The target is Cardiotrophin-2 from Pipidae.

Target sequence: MEVLRAIVEASPDILSMQQEQETLAAKEQKEQVLNLVTSIQKQSDALVKEYLSHQGAPFSSNGFSYPLHQLKDLPWLDINLLPSSPWKSLVFSLSAYSTLIGWFESTLKWQRKLNSRAQKLIDHLEASYQHVRALSSSLSSLLQEPIPTSQAMPEIKEVFTQKVTGYGVCQCFCDWMAQTKRDMENLVAETSV

Starting minibinder sequence: MLTEARREFRERVARARARDGKLTYDRLYALAEEVAEEQGADEEESDALFMLFWEDKQEERAQ

Modelled complex:
């Protein structure tokens, strides 16, 4: 009787320690994801400029501008469509990342043919592709949400459209890295108090 | 020659516009590529043709 009762009465303390350990582990996981996206964003700073510099004129010319948001198939960040909650905004980003991963695969295919000797660019695009995959996997684990399936990317044969689409992919990637970093900063801040 | 390539590009653009109306970026870019390849243009000559394509498209959009 007394030993069983003492065990039962100790259960709330054991449960409280388990909850504290789970809370600490969740906070550490959020901080690890924030560190990951922060590192990715820093490494992405030069990608757009590097990409354009290898495409030749007019892409490489000073003051080049293109209305990239007319590329409707890219998963452009639209802050008016994002949920206000950082958690829900991160869940929303998973579908954007799934689509972006597919576009990175197409962009790498095109650039390996168009700019086969631009090894630094190819390596940076490959690294960015792997970074989005790693971030998407880490977010899926943190949020306990499945990675959405993406549809096959449309086939693009025209060289100009391949080049400008890749430009849009690089810009879209940079925009989403900045947004996910903001969402993770807010999520970590919420956990701290 | 740069002058020859520019003249050939403009002639092809004029014929294509007469036949089809406004040309897409893809179509104009492809014409510049074709001329550059046929004329054996080096990198500098090719860039000049691509800038001519770009200037032509920007003038069209400004109208």
């Amino acid at each position: 009787m007394e030993v069983l009762r003492a065990i039962v009465e100790a259960s709330p303390d054991i449960l409280s320690m388990q909850q504290e350990q789970e809370t600490l582990a969740a906070k550490e996981q959020k901080e690890q994801v924030l560190n990951l996206v922060t590192s990715i964003q820093k490494q992405s700073d030069a990608l757009v400029k590097e990409y354009l510099s290898h495409q030749g004129a007019p892409f490489s010319s000073n003051g080049f501008s293109y209305p990239l948001h007319q590329l409707k198939d890219l998963p452009w960040l639209d802050i008016n469509l994002l949920p206000s909650s950082p958690w829900k905004s991160l869940v929303f980003s998973l579908s954007a990342y799934s689509t972006l991963i597919g576009w990175f695969e197409s962009t790498l295919k095109w650039q390996r043919k168009l700019n086969s000797r631009a090894q630094k660019l190819i390596d940076h695009l490959e690294a960015s592709y792997q970074h989005v995959r790693a971030l998407s996997s880490s977010l899926s684990s943190l949020l306990q949400e499945p990675i959405p399936t993406s549809q096959a990317m449309p086939e693009i044969k025209e060289v100009f459209t391949q080049k400008v689409t890749g430009y849009g992919v690089c810009q879209c990637f940079c925009d989403w890295m900045a947004q996910t970093k903001r969402d993770m900063e807010n999520l970590v801040a919420e956990t701290s108090v | 020659m740069l002058t020859e390539a520019r003249r050939e590009f403009r002639e092809r653009v004029a014929r294509a516009r007469a036949r089809d109306g406004k040309l897409t970026y893809d179509r104009l870019y492809a014409l510049a590529e074709e001329v550059a390849e046929e004329q054996g243009a080096d990198e500098e000559e090719s860039d000049a043709l691509f800038m001519l394509f770009w200037e032509d498209k920007q003038e069209e959009r400004a109208q």

Nothing here comes from an experiment; all structures and effects on binding are computed predictions.

The first mutant introduces Tyr25Met, Asp47Tyr and Trp54Tyr into the starting binder, the initial parent sequence. In the parent, Tyr25 lies against target Tyr66 and Phe160, Asp47 against target Ala57, and Trp54 against target Pro58, Phe64 and Tyr66. Together the substitutions make predicted binding much weaker. No reliable bound structure emerges, and the mutant is dropped. Disrupted aromatic packing is a plausible cause, although the three effects cannot be separated.

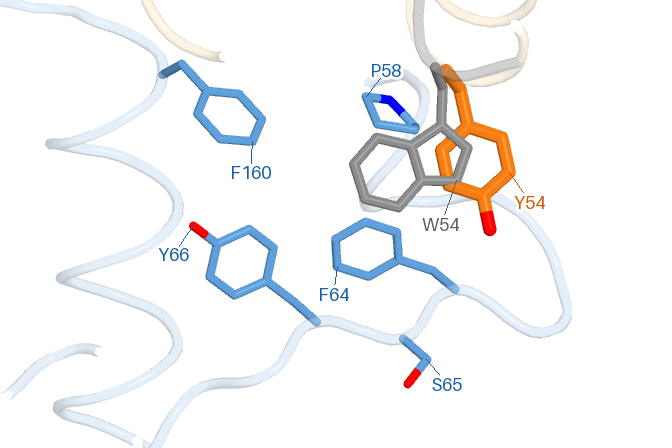
Trp54Tyr is overlaid on the parent complex, with the old side chain gray, the new one orange, and target Pro58, Phe64, Ser65, Tyr66 and Phe160 blue. Only one of the repeated predictions is pictured each time, with dashes for its possible hydrogen bonds; the text follows the consensus of the predictions, so the two can differ.

The next mutant combines Tyr29Ile, Glu33Asp and Phe50Gln. Binder Tyr29 rests on target Val159 and Phe160 and hydrogen bonds to Lys163, while binder Glu33 grazes target Val159 and binder Phe50 covers target Ala57. There is reason to expect that this combination makes binding far weaker. The mutant cannot be placed with confidence and is not kept. Removing two aromatic rings and the tyrosine hydroxyl may cost both nonpolar burial and a polar anchor.

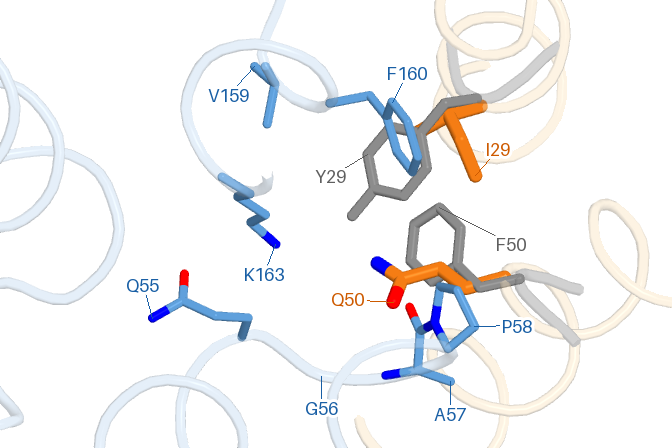
Tyr29Ile and Phe50Gln are overlaid on the parent complex near target Ala57, Pro58, Val159, Phe160 and Lys163.

Tyr25Arg and Tyr29Phe replace the two tyrosines of binder helix 2, both of which touch target Phe160. As a result, much of the predicted affinity is lost, and the parent sequence stands. The bound arrangement is uncertain. Arginine would bring charge to an aromatic patch, and phenylalanine lacks the hydroxyl that bonds to target Lys163, so either could contribute.

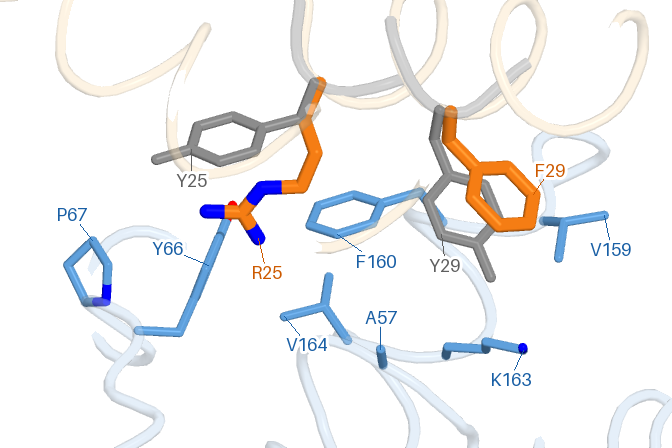
Tyr25Arg and Tyr29Phe are overlaid on the parent complex near target Tyr66, Val159, Phe160 and Lys163.

Phe50Leu alone changes a helix 3 residue of the binder that sits against target Ala57. The modelled affinity it confers roughly equals that of the parent sequence, which is retained. Leucine reaches the same alanine, suggesting that this small nonpolar contact does not require an aromatic ring.

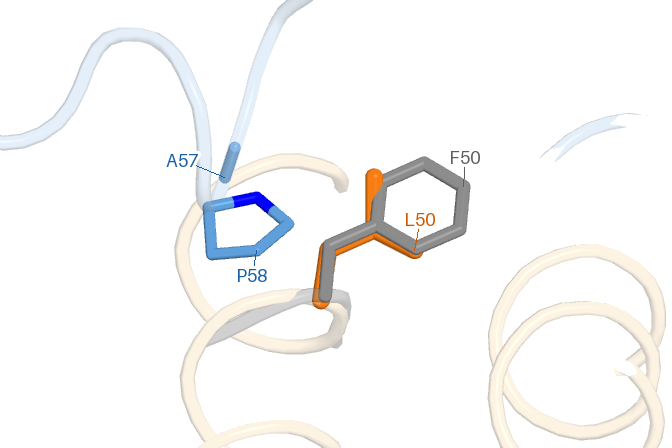
Phe50Leu is shown beside target Ala57 and Pro58.

Asp26Tyr replaces a binder helix 2 aspartate that hydrogen bonds to both the backbone and side chain of target Thr161, while lying against the similarly charged target Glu158. This variant is predicted to perform worse than the parent sequence and is set aside. The tyrosine still contacts Glu158 but makes neither bond to Thr161. Those bonds appear to be worth more than relief from the charge repulsion.

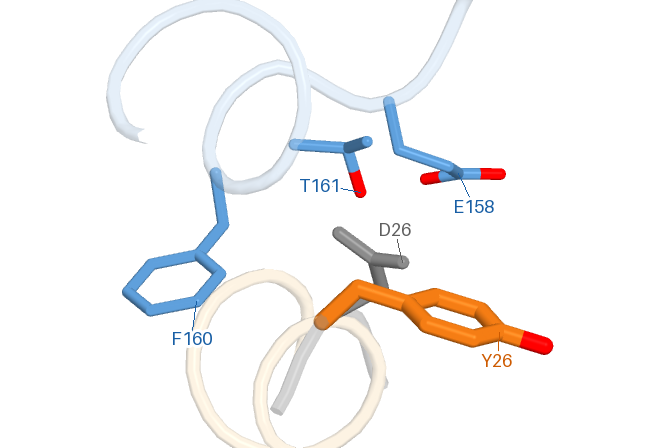
Asp26Tyr is shown with target Glu158, Phe160 and Thr161.

Thr24Ser, in a binder loop, is paired with Ser46Thr in helix 3. Neither original residue has a persistent contact with the target. The pair makes computed binding stronger, and this mutant becomes the parent sequence. The new residues also lack steady contacts, but binder Asp47 gains a hydrogen bond to the backbone of target Ala57. Each substitution adjoins an interface residue, so a subtle adjustment of local geometry is possible.

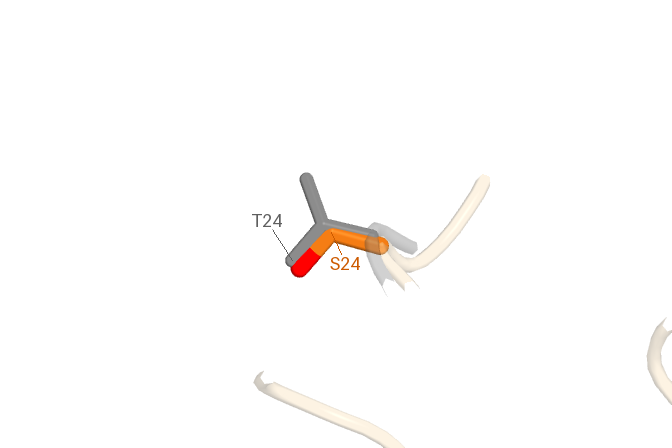
Thr24Ser is shown with no target residue close enough to draw.

Arg6Met in binder helix 1 and Leu28Gly in helix 2 also alter residues without steady target contacts. The predictions give reason to expect that they make binding far weaker, and they are discarded. Neither new residue engages the target, yet the interface shifts. Binder Asp47 loses its bond to target Ala57 and meets target Gly56, binder Phe50 moves from Ala57 to target Pro58 and Phe160, and binder Met51 leaves target Ser61. Glycine favors helices poorly and removes the leucine's bulk, which may undermine the scaffold, although its effect is not isolated.

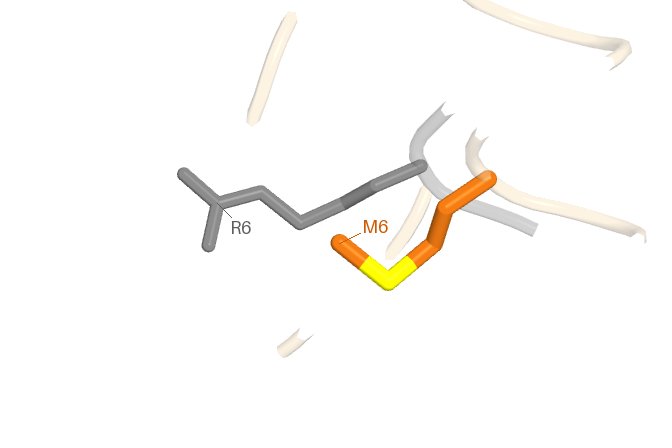
Arg6Met is shown with no target residue in drawing range.

Another mutant carries Met1Ser at the binder's amino terminus, Glu11Arg in helix 1 and Arg61Leu in helix 3. Of the original residues, only Arg61 brushes the target, at Pro67. As a result of these substitutions, predicted affinity is gained, and all three pass into the parent sequence. None of the new side chains holds a target contact, so the contacts do not explain the gain.

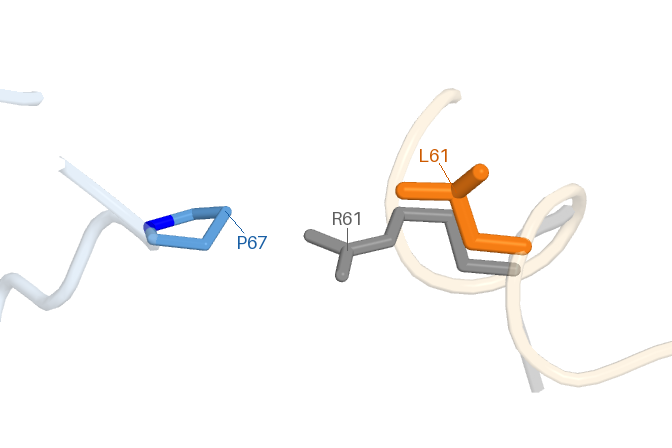
Arg61Leu is shown near target Pro67.

Asp26Thr, Tyr29Glu and Phe53Met are tested together. Binder Asp26 and Tyr29 supply the hydrogen bonds to target Thr161 and Lys163, and binder Phe53 lies against target Pro58 and Phe160. The computed affinity of this mutant trails far behind that of the parent sequence, which stays unchanged. No dependable binding mode is found. Glutamate could in principle pair with Lys163, but any such benefit seems outweighed, perhaps by the loss of two rings around Phe160 and the altered bonding to Thr161.

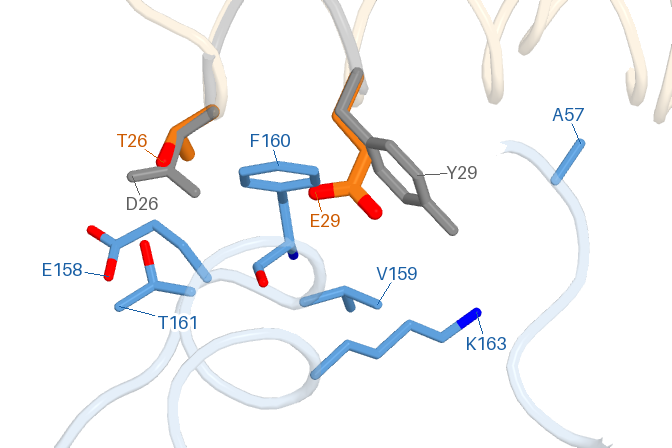
Tyr29Glu and Asp26Thr are overlaid on the parent complex near target Glu158, Val159, Phe160, Thr161 and Lys163.

Asp56Leu changes a binder helix 3 residue that makes no sustained contact with the target. The variant is predicted to perform better than the parent sequence and replaces it. Leucine likewise forms no lasting contact, leaving no direct explanation at the interface. It favors helices more than aspartate does and might steady the segment bearing binder Phe53 and Trp54.

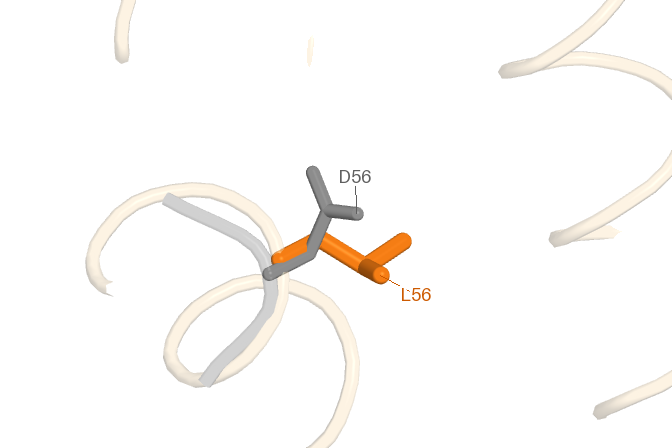
Asp56Leu is shown with no target residue near enough to include.

Tyr25Met, Asp26Leu and Tyr29Leu alter the face of binder helix 2 that meets target Tyr66, Glu158 through Thr161, and Lys163. The set makes modelled binding much weaker and is not carried forward. The mutant has no trustworthy placement on the target. All three replacements are nonpolar and cannot reproduce the original side-chain hydrogen bonds, suggesting that hydrophobicity alone does not satisfy this surface.

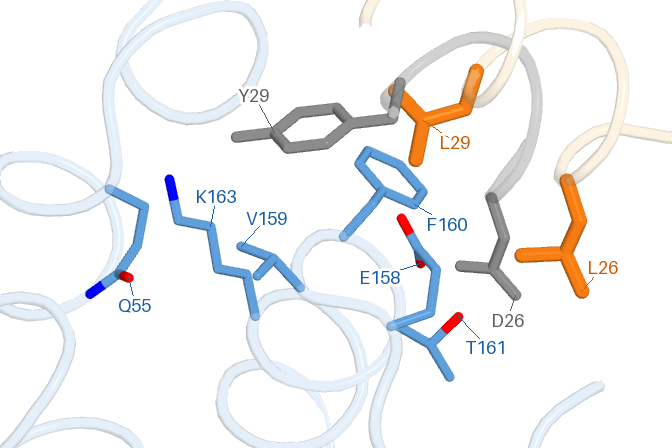
Tyr29Leu and Asp26Leu are shown with target Glu158, Val159, Phe160, Thr161 and Lys163.

Asp26Arg is combined with Phe50Leu, changing the binder aspartate beside target Glu158 and Thr161 and the ring over target Ala57. There is reason to expect that the pair makes binding far weaker, so the parent sequence is kept. Leu50 preserves the alanine contact, but Arg26 only skims target Glu158 and Phe160 and makes no bond to Thr161. Binder Tyr29 also loses target Val159 and Lys163, while binder Tyr25 picks up target Pro67. Because Phe50Leu alone is about neutral in an earlier parent, arginine is the likelier cause. Its charge complements Glu158, but its long side chain probably cannot fit as aspartate does.

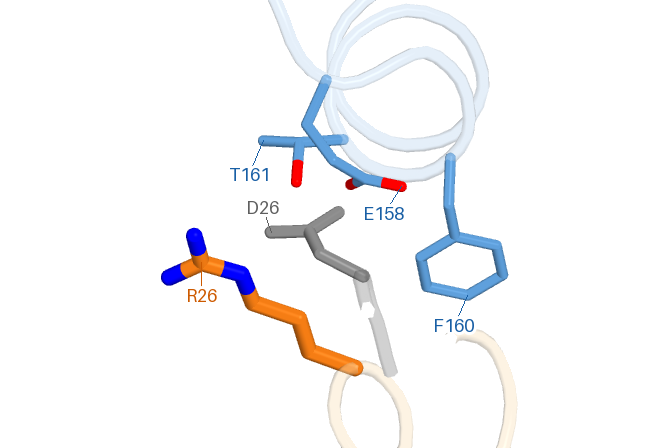
Asp26Arg is shown with target Glu158, Phe160 and Thr161.

Tyr25Phe, Glu33Asn and Phe53His make up the following mutant. Binder Tyr25 and Phe53 share target Phe160 and touch target Tyr66 and Pro58, respectively, and binder Glu33 now rests against target Val159. As a result of the substitutions, a large amount of predicted affinity is lost, and none is adopted. Phe25 and His53 keep the same partners, whereas Asn33 loses steady contact. The missing Val159 contact, the more polar ring at position 53 and the absent hydroxyl at position 25 are all possible contributors.

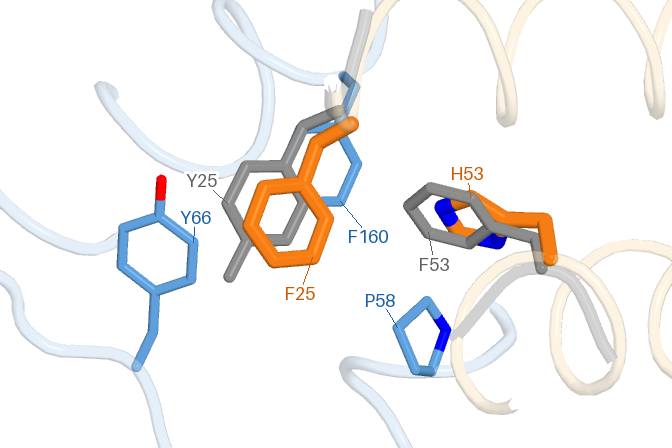
Tyr25Phe and Phe53His are shown with target Pro58, Tyr66 and Phe160.

Arg17Ile changes a binder helix 1 residue with no stable target contact. The predicted affinity it confers trails that of the parent sequence, and arginine is retained. Isoleucine does not engage the target either, so the contacts leave the decline unexplained.

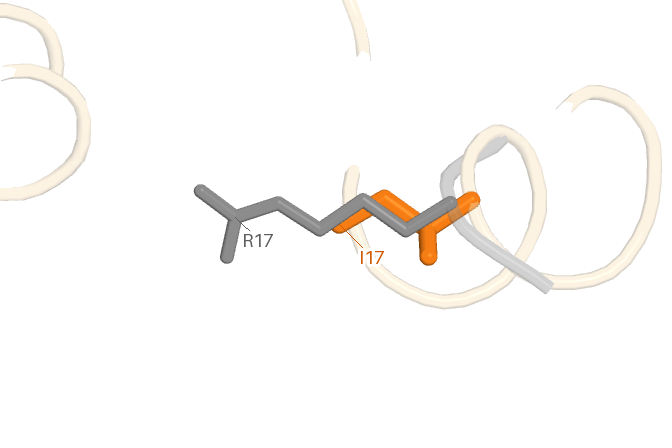
Arg17Ile is shown with no target residue close enough to appear.

Asp47Met and Phe50Tyr lie in binder helix 3, where Asp47 by now only grazes target Ala57 and Phe50 sits against it. This variant is computed to perform far worse than the parent sequence and is dropped. Met47 and Tyr50 keep essentially the same contacts, which therefore do not account for the loss. An unsatisfied tyrosine hydroxyl or removal of the aspartate's charge might contribute.

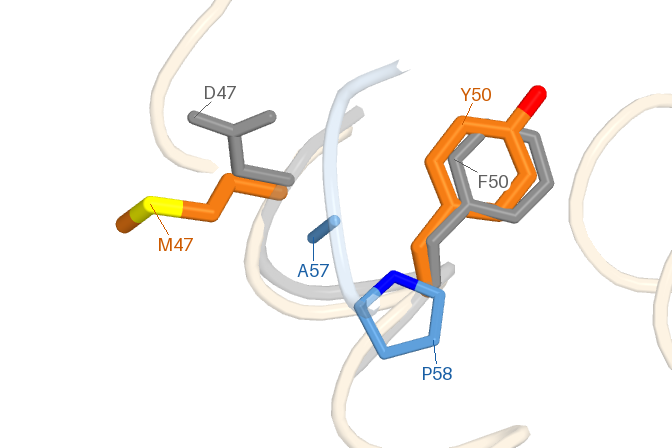
Phe50Tyr and Asp47Met are shown beside target Ala57 and Pro58.

The best design overall carries Met1Ser, Glu11Arg, Thr24Ser, Ser46Thr, Asp56Leu and Arg61Leu. It is predicted to bind far better than the starting design, and its interface is modelled with confidence.

Final binder sequence: SLTEARREFRRRVARARARDGKLSYDRLYALAEEVAEEQGADEEETDALFMLFWELKQEELAQ

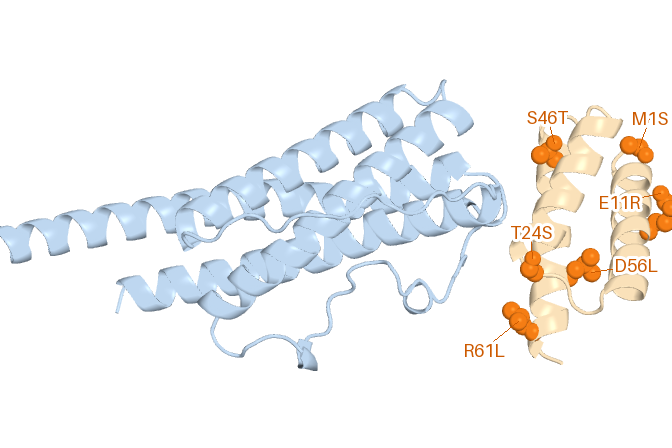
The final complex is shown with the target pale blue, the binder pale orange and the side chains that differ from the start as orange spheres.

The predictions favor a binder that covers target Pro58, Phe64, Tyr66 and Phe160 with aromatic side chains, here Tyr25, Tyr29, Phe53 and Trp54, although these positions are varied only in combinations. They also favor precise polar partners: a short hydrogen bond acceptor, Asp26, for target Thr161, and the Tyr29 hydroxyl for target Lys163. Binder position 50 suits a nonpolar residue over target Ala57, with phenylalanine and leucine about equal. Binder Met51, which is never varied, spans target Ala57, Pro58 and Ser61, and binder Glu33 adds packing on target Val159.

The predictions argue against bulky replacements for binder Asp26, even with a complementary charge, against replacing several interface residues at once, and possibly against glycine within helix 2. Every predicted gain comes from keeping the main contact residues intact and changing positions that touch the target little or not at all.